Fitting a helical minibinder to phytoene/squalene synthetase

How can a small protein grip a surface that is mostly oily, yet dotted with charges? Nonpolar side chains must fit without crowding, and polar ones need partners or access to water. That is the problem at this largely helical site on phytoene/squalene synthetase from Povalibacter. Every structure and binding effect here is computed, and none is measured.

The target sequence, possibly one domain of the enzyme: MEDHALNPDLRRQIEAMHTELRQVDSVDPQSRTLLIELLGDITRLLEKSGPGPAEDHNLAERLDELAVHFEAEHPSLGNALRRVVDALGKAGI

The starting binder, 65 residues long: SKEEIIEEIKRIIEFIEKLKEKLEKLEKEAEENGESKEAIFLIRLIKLALDLAEIKLDSKIKELQ

A model of the two together, with the target as the first chain:
Amino acid sequence: MEDHALNPDLRRQIEAMHTELRQVDSVDPQSRTLLIELLGDITRLLEKSGPGPAEDHNLAERLDELAVHFEAEHPSLGNALRRVVDALGKAGI
Amino acid sequence: SKEEIIEEIKRIIEFIEKLKEKLEKLEKEAEENGESKEAIFLIRLIKLALDLAEIKLDSKIKELQ
């Protein structure tokens, strides 16, 4: 469906989210830091995309940390994050 | 075999697509309910990570074919 030539859409989405995250005052500083770090991890994966294995254990560890951070206030999101970590592990990401 | 690997990758892609659908519903519900901005940002970031995972998996299938 999508190929590497369509990565500019992902880059635009990443840039838009980075801008929104910096400007939103209602996000607490710890959450903002964790989300910026996750965004950085995703950017690195996009910049180094290719047929080889990704550094999925770093992203998976980041997402698990975020699940722990968010699950107390957002149990449905914590559950979804753990399923995402499982999916990424199966994909070798 | 090469065919077995491709079929396993396709099953993982299907699982990822189902998970993205659930995340879209969760995002819409969060927006409608006025849930926290950090939760909405996190859902969006997760969807981007899953999009990237699908692109890498599609590339692996093309390499094996």

Each round makes substitutions in the best binder so far, the working design, and is judged against it.

1. Q: Binder I55, in helix 2, only grazes target E2, N7 and L10. What does I55→Y do? A: Predicted binding hardly changes, and I55 stays. The tyrosine finds no lasting partner, so its larger ring seems to add little, although binder E35 gains packing and a hydrogen bond with target H74.

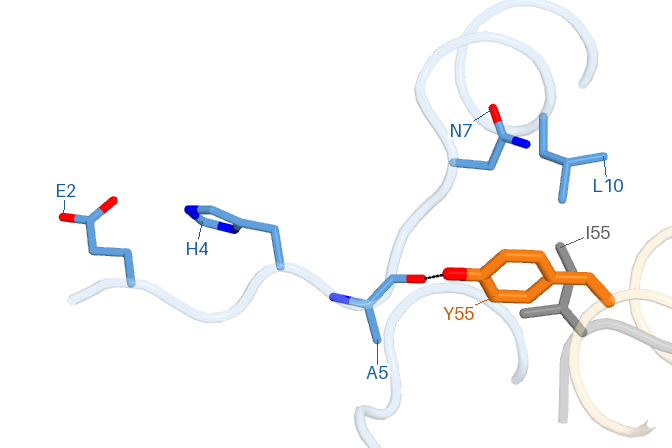
I55→Y near target E2, N7 and L10, with the old side chain gray, the new one orange and target residues blue. The close-ups each come from a single predicted structure, whose polar contacts are dashed; the discussion ignores those that don't recur across predictions.

2. Q: Binder A53, in helix 2, lightly touches target L88 and I93. How does A53→I fare? A: The variant is expected to be a much weaker binder and is dropped. No reliable bound arrangement emerges; perhaps the space is too tight for a branched side chain.

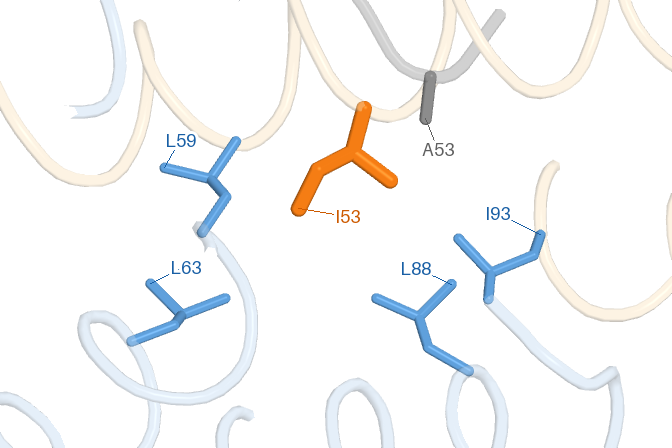
A53→I with target L59, L63, L88 and I93.

3. Q: Binder K22, in helix 1, has no steady partner on the target. What follows from K22→D? A: This is a better predicted binder and becomes the working design. D22 forms a salt bridge with target R83, so pairing opposite charges likely explains the gain. Elsewhere, binder E35 hydrogen-bonds to target H74 and binder L48 meets target L10, while binder R44 loses its bridge to target E20.

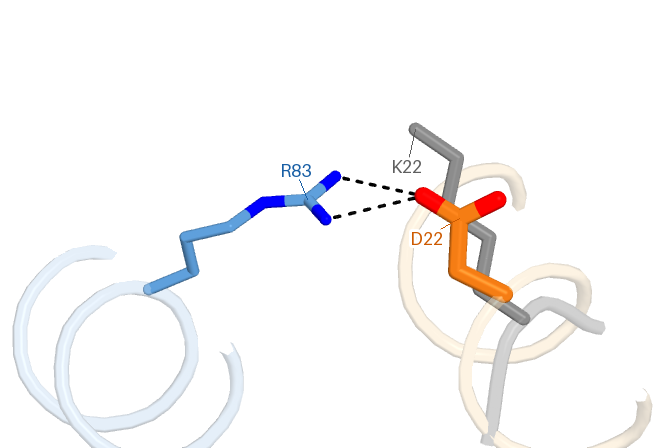
K22→D with target R83.

4. Q: Binder F15, in helix 1, rests on target A87, and binder L50, in helix 2, on target V84. What about F15→L + L50→F? A: The pair is predicted to destabilize the complex severely and is discarded. The model finds no trustworthy placement. A ring at 50 may crowd the interface, but the two effects cannot be separated.

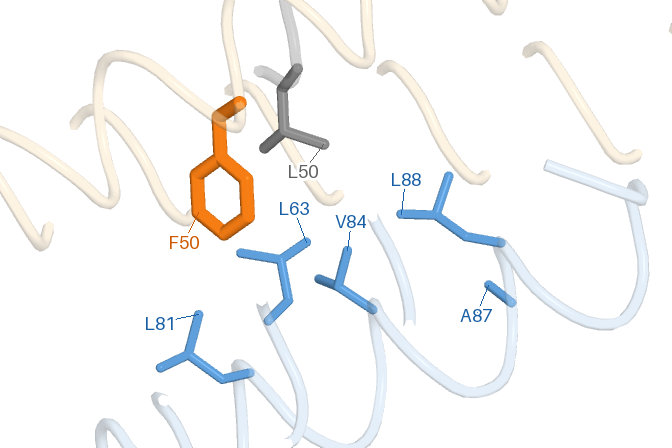
L50→F with target L63, L81, V84, A87 and L88.

5. Q: Binder F15 still lies against target A87. What happens with F15→S alone? A: Expected binding is about the same, and F15 remains. Serine makes no steady contact, so the ring appears dispensable. That casts suspicion on L50→F in round 4 without proving it responsible.

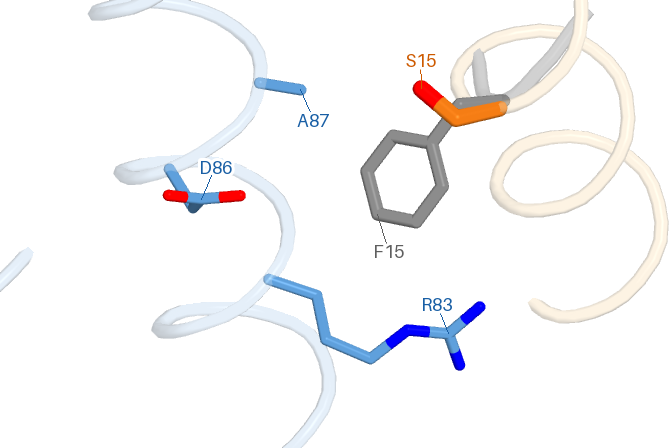
F15→S with target R83, D86 and A87.

6. Q: Binder L23, in helix 1, just brushes target A80 and V84. Where does L23→K lead? A: It gives a far poorer predicted binder, so L23 stays. No dependable complex is modelled. A charge beside these nonpolar residues may be costly, or the leucine may support the binder's own fold.

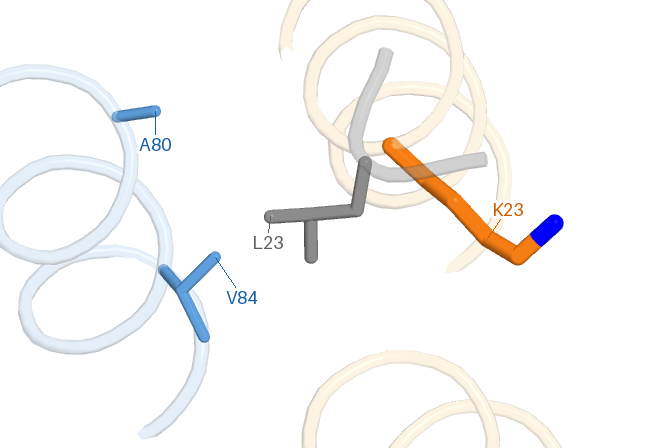
L23→K with target A80 and V84.

7. Q: Binder K37, early in helix 2, has no steady target contact in the working design. How does K37→N compare? A: Predicted affinity holds level, and the substitution is not kept. N37 settles against target V24, while binder E35 and L48 gain packing on target H74 and M17, respectively. These additions apparently count for little.

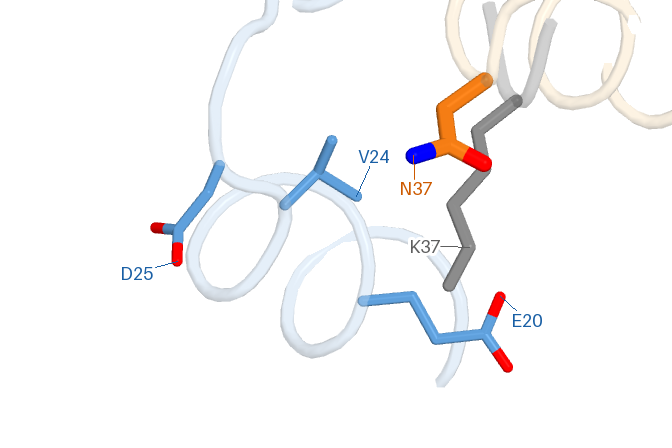
K37→N with target E20, V24 and D25.

8. Q: Binder S36, in the loop between the helices, skims target H74. What comes of S36→T? A: The complex is predicted to be about as stable, and S36 remains. Threonine touches H74 just as lightly, suggesting its extra methyl has little to do. Binder K56 gains a hydrogen bond to the backbone of target L45, while binder L48 leaves target L10.

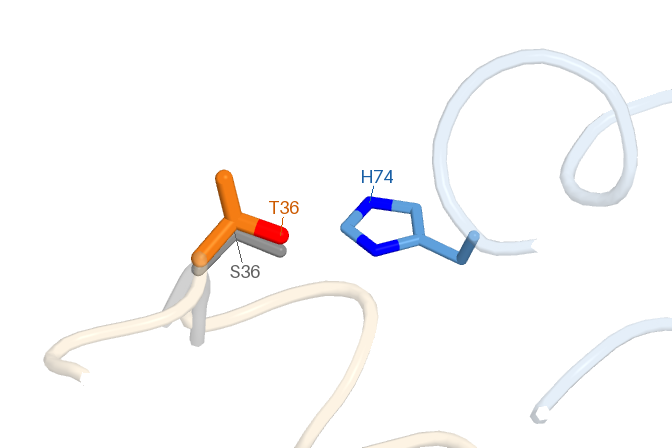
S36→T with target H74.

9. Q: Binder I55 now lacks any steady target contact. What does I55→F bring? A: Computed binding is essentially unchanged, so I55 stays. The ring does lie against target L6, but that loop residue may offer little grip. Neither aromatic tried here makes a clear difference.

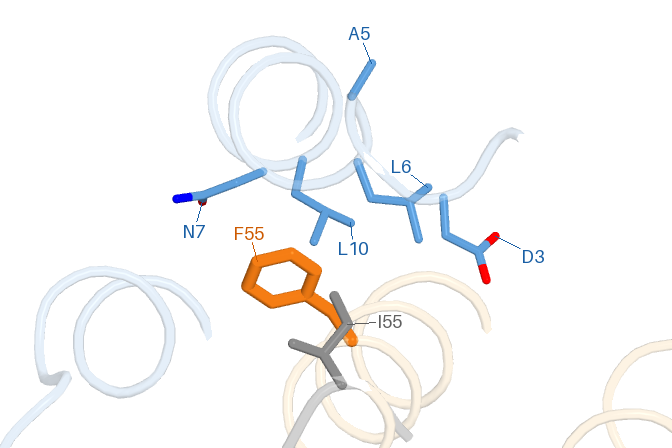
I55→F with target L6, N7 and L10.

10. Q: Binder R44, in helix 2, leans on target M17. What is the effect of R44→Q? A: The variant is expected to bind about equally well and is set aside. Glutamine barely reaches M17, and binder F41 trades that methionine for target V24 and V27. The losses and gains may cancel.

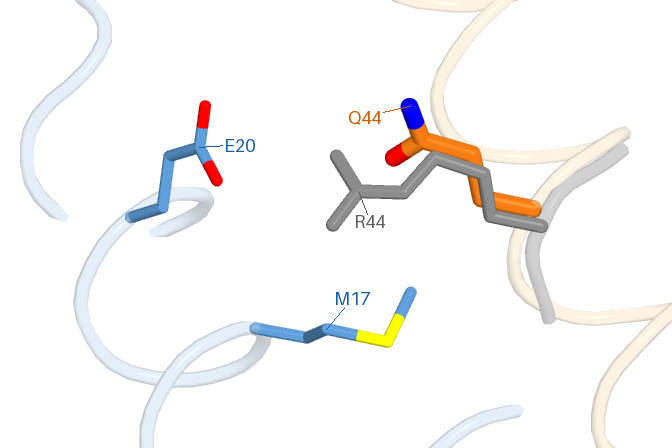
R44→Q with target M17 and E20.

11. Q: Binder L42, in helix 2, sits among target L35, L66, F70, L77 and L81. How does L42→A turn out? A: It is expected to be a weaker binder, and L42 is retained. Alanine reaches only F70, and binder I43 loses target L77. A lone methyl probably leaves this oily pocket underfilled.

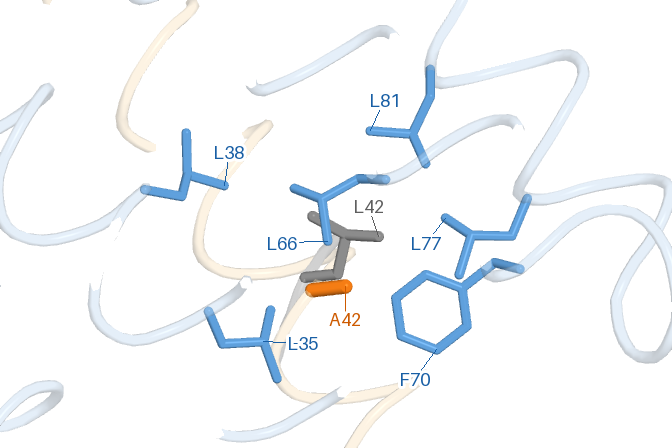
L42→A with target L35, L66, F70, L77 and L81.

12. Q: Binder L45, in helix 2, contacts target M17, L35, L38, L39 and I42. What does L45→K do? A: It is predicted to destabilize the complex greatly and is rejected. No convincing binding geometry appears. Lysine would likely bury its charge among nonpolar groups, giving up water with no acidic partner in return.

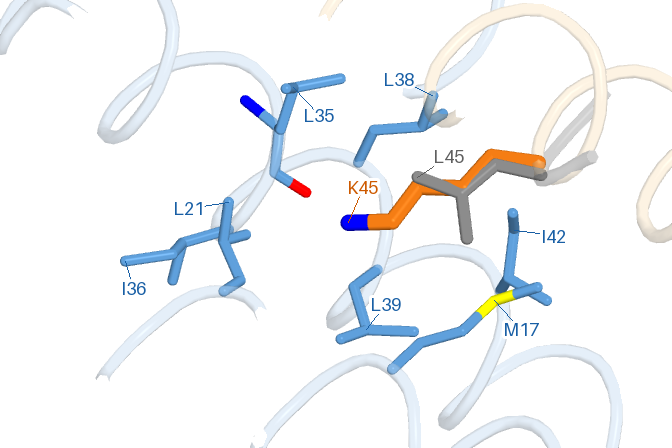
L45→K, laid onto the earlier design's pose, with target M17, L35, L38, L39 and I42.

13. Q: Binder L19, in helix 1, lies across target R83 and V84. What follows from L19→S? A: The result is a much poorer predicted binder, so L19 stays. Serine holds no steady contact, although binder R44 regains its bridge to target E20. Leucine probably matters because it covers the valine and the arginine's hydrocarbon stem.

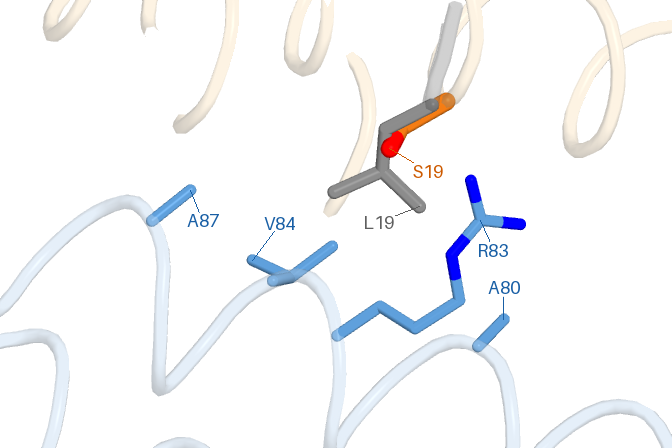
L19→S with target A80, R83, V84 and A87.

14. Q: In binder helix 2, L52 touches target L45 and L46, while K60 has no steady partner. What about L52→I + K60→R? A: Together they are predicted to stabilize the complex, and both enter the working design. I52 keeps the same neighbors, and R60 hydrogen-bonds to the backbone of target A91. Binder R44 again pairs with target E20, and binder K56 bonds to the backbone of target L45. The polar links may help, but neither substitution can be credited alone.

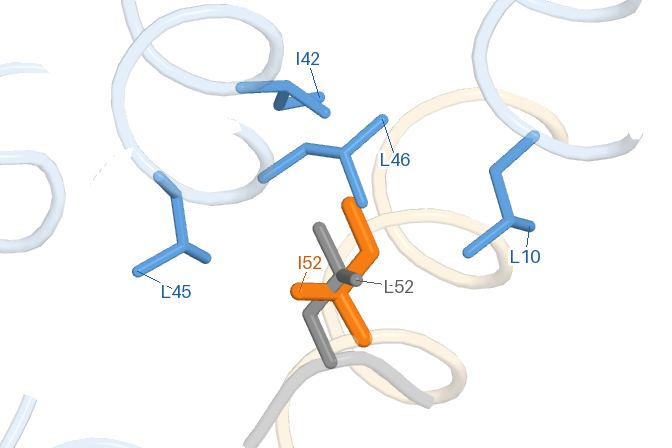
L52→I with target L10, I42, L45 and L46.

15. Q: Binder A49, within helix 2, rests on target I42. How does A49→P fare? A: The variant is expected to be a stronger binder and becomes the working design. Proline keeps target I42 and adds target L88, though binder L45 loses target I42 and binder K56 lets go of target L45. Proline usually strains a helix; here its compact ring, or a slight bend, may improve the fit.

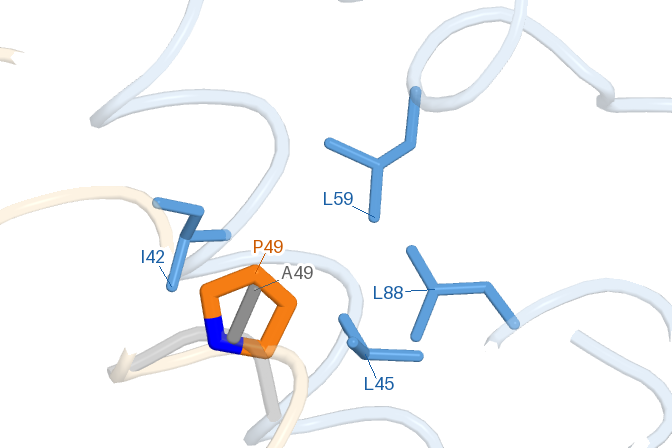
A49→P with target I42, L45, L59 and L88.

16. Q: Binder E38, early in helix 2, contacts target V27, S31 and F70 and hydrogen-bonds to the backbone of target D28. What comes of E38→W? A: This is a poorer predicted binder, so E38 stays. Tryptophan keeps V27 and F70 and reaches target L35, but gives up S31 and the hydrogen bond. Binder I12, A39 and L42 also lose contacts, while binder L45, L48 and D51 gain some. The bulky ring may shift the fit while removing a polar anchor.

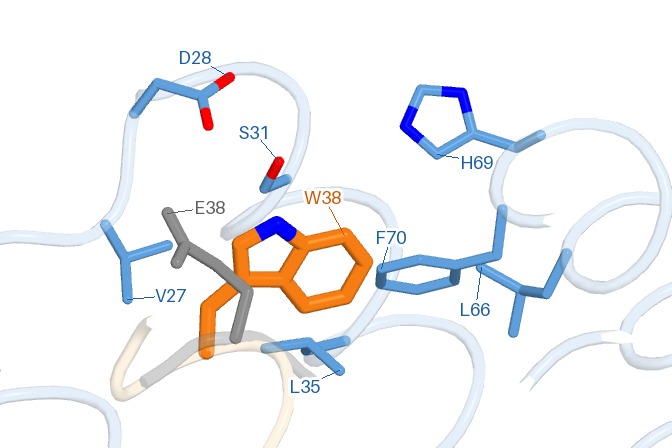
E38→W with target V27, D28, S31, L35 and F70.

17. Q: Binder D58, in helix 2, makes no steady target contact. What does D58→K do? A: Predicted binding barely moves, and D58 remains. Lysine finds no partner either, though binder I12 loses target A91. Charge probably matters little this far from the target.

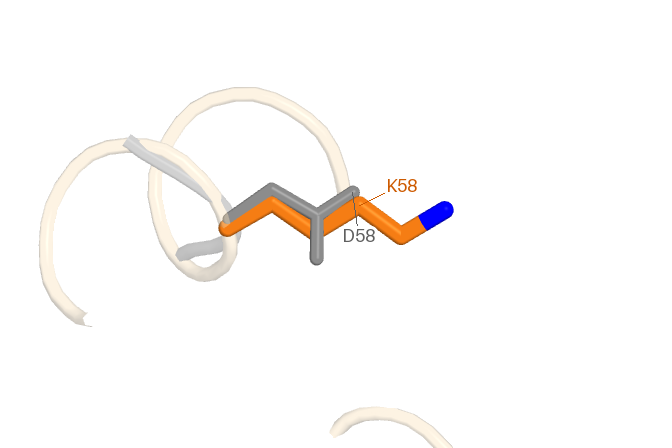
D58→K, with no target residue close enough to be drawn.

18. Q: In binder helix 2, F41 touches target M17, E20 and L21, and L42 sits among target L35, L66, F70, L77 and L81. What happens with F41→L + L42→T? A: The pair is expected to bind about as well and is not adopted. L41 keeps M17 and E20, and T42 keeps F70, L77 and L81. Binder K37 gains a salt bridge to target E20 and packing on target V24 and V27. Threonine may fill enough of the pocket where alanine does not, or the other changes may compensate.

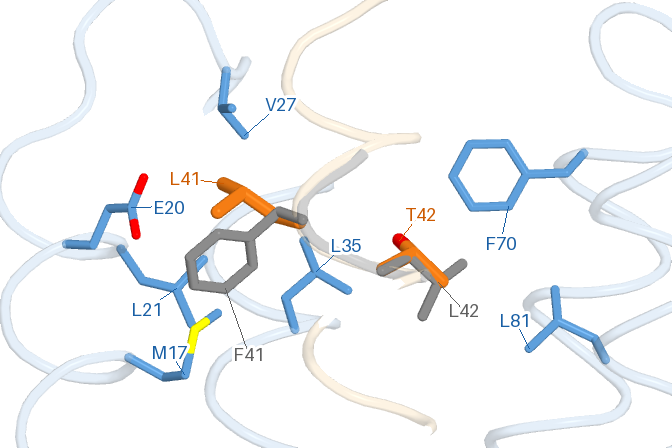
F41→L + L42→T with target M17, E20, L21, F70 and L81.

The best design comes from round 15 and carries K22→D + A49→P + L52→I + K60→R. It is a far better predicted binder than the start, with a confidently modelled interface, although the R60 hydrogen bond of round 14 is no longer seen.

The final sequence: SKEEIIEEIKRIIEFIEKLKEDLEKLEKEAEENGESKEAIFLIRLIKLPLDIAEIKLDSRIKELQ

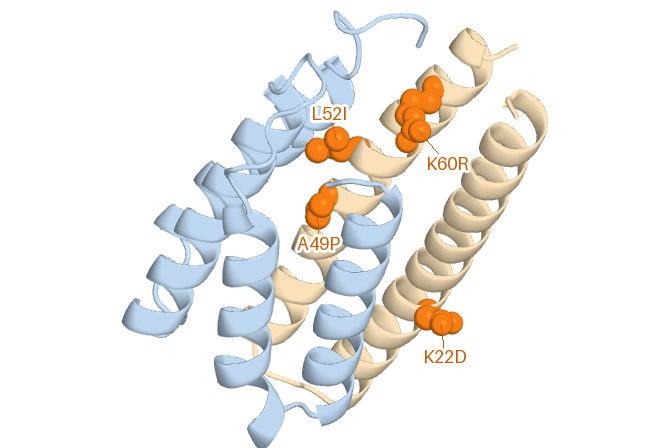
The final complex, with the target pale blue, the binder pale orange and side chains that differ from the start as orange spheres.

So what does this target want? The predictions favor a nonpolar core: binder L45 against target M17, L35, L38 and L39, binder L19 across target R83 and V84, and more than alanine at binder 42, facing target F70, L77 and L81. Near target L88, they favor compact side chains, with proline at binder 49 and alanine at 53. Around this core, they favor aspartate at binder 22 for target R83 and glutamate at binder 38 for the backbone of target D28. I52 and R60 are supported only as a pair.

Binder positions 15, 36, 37, 44, 55 and 58 tolerate the substitutions tried. The predictions argue against lysine at 23 or 45, serine at 19, alanine at 42, isoleucine at 53, tryptophan at 38 and, less certainly, phenylalanine at 50.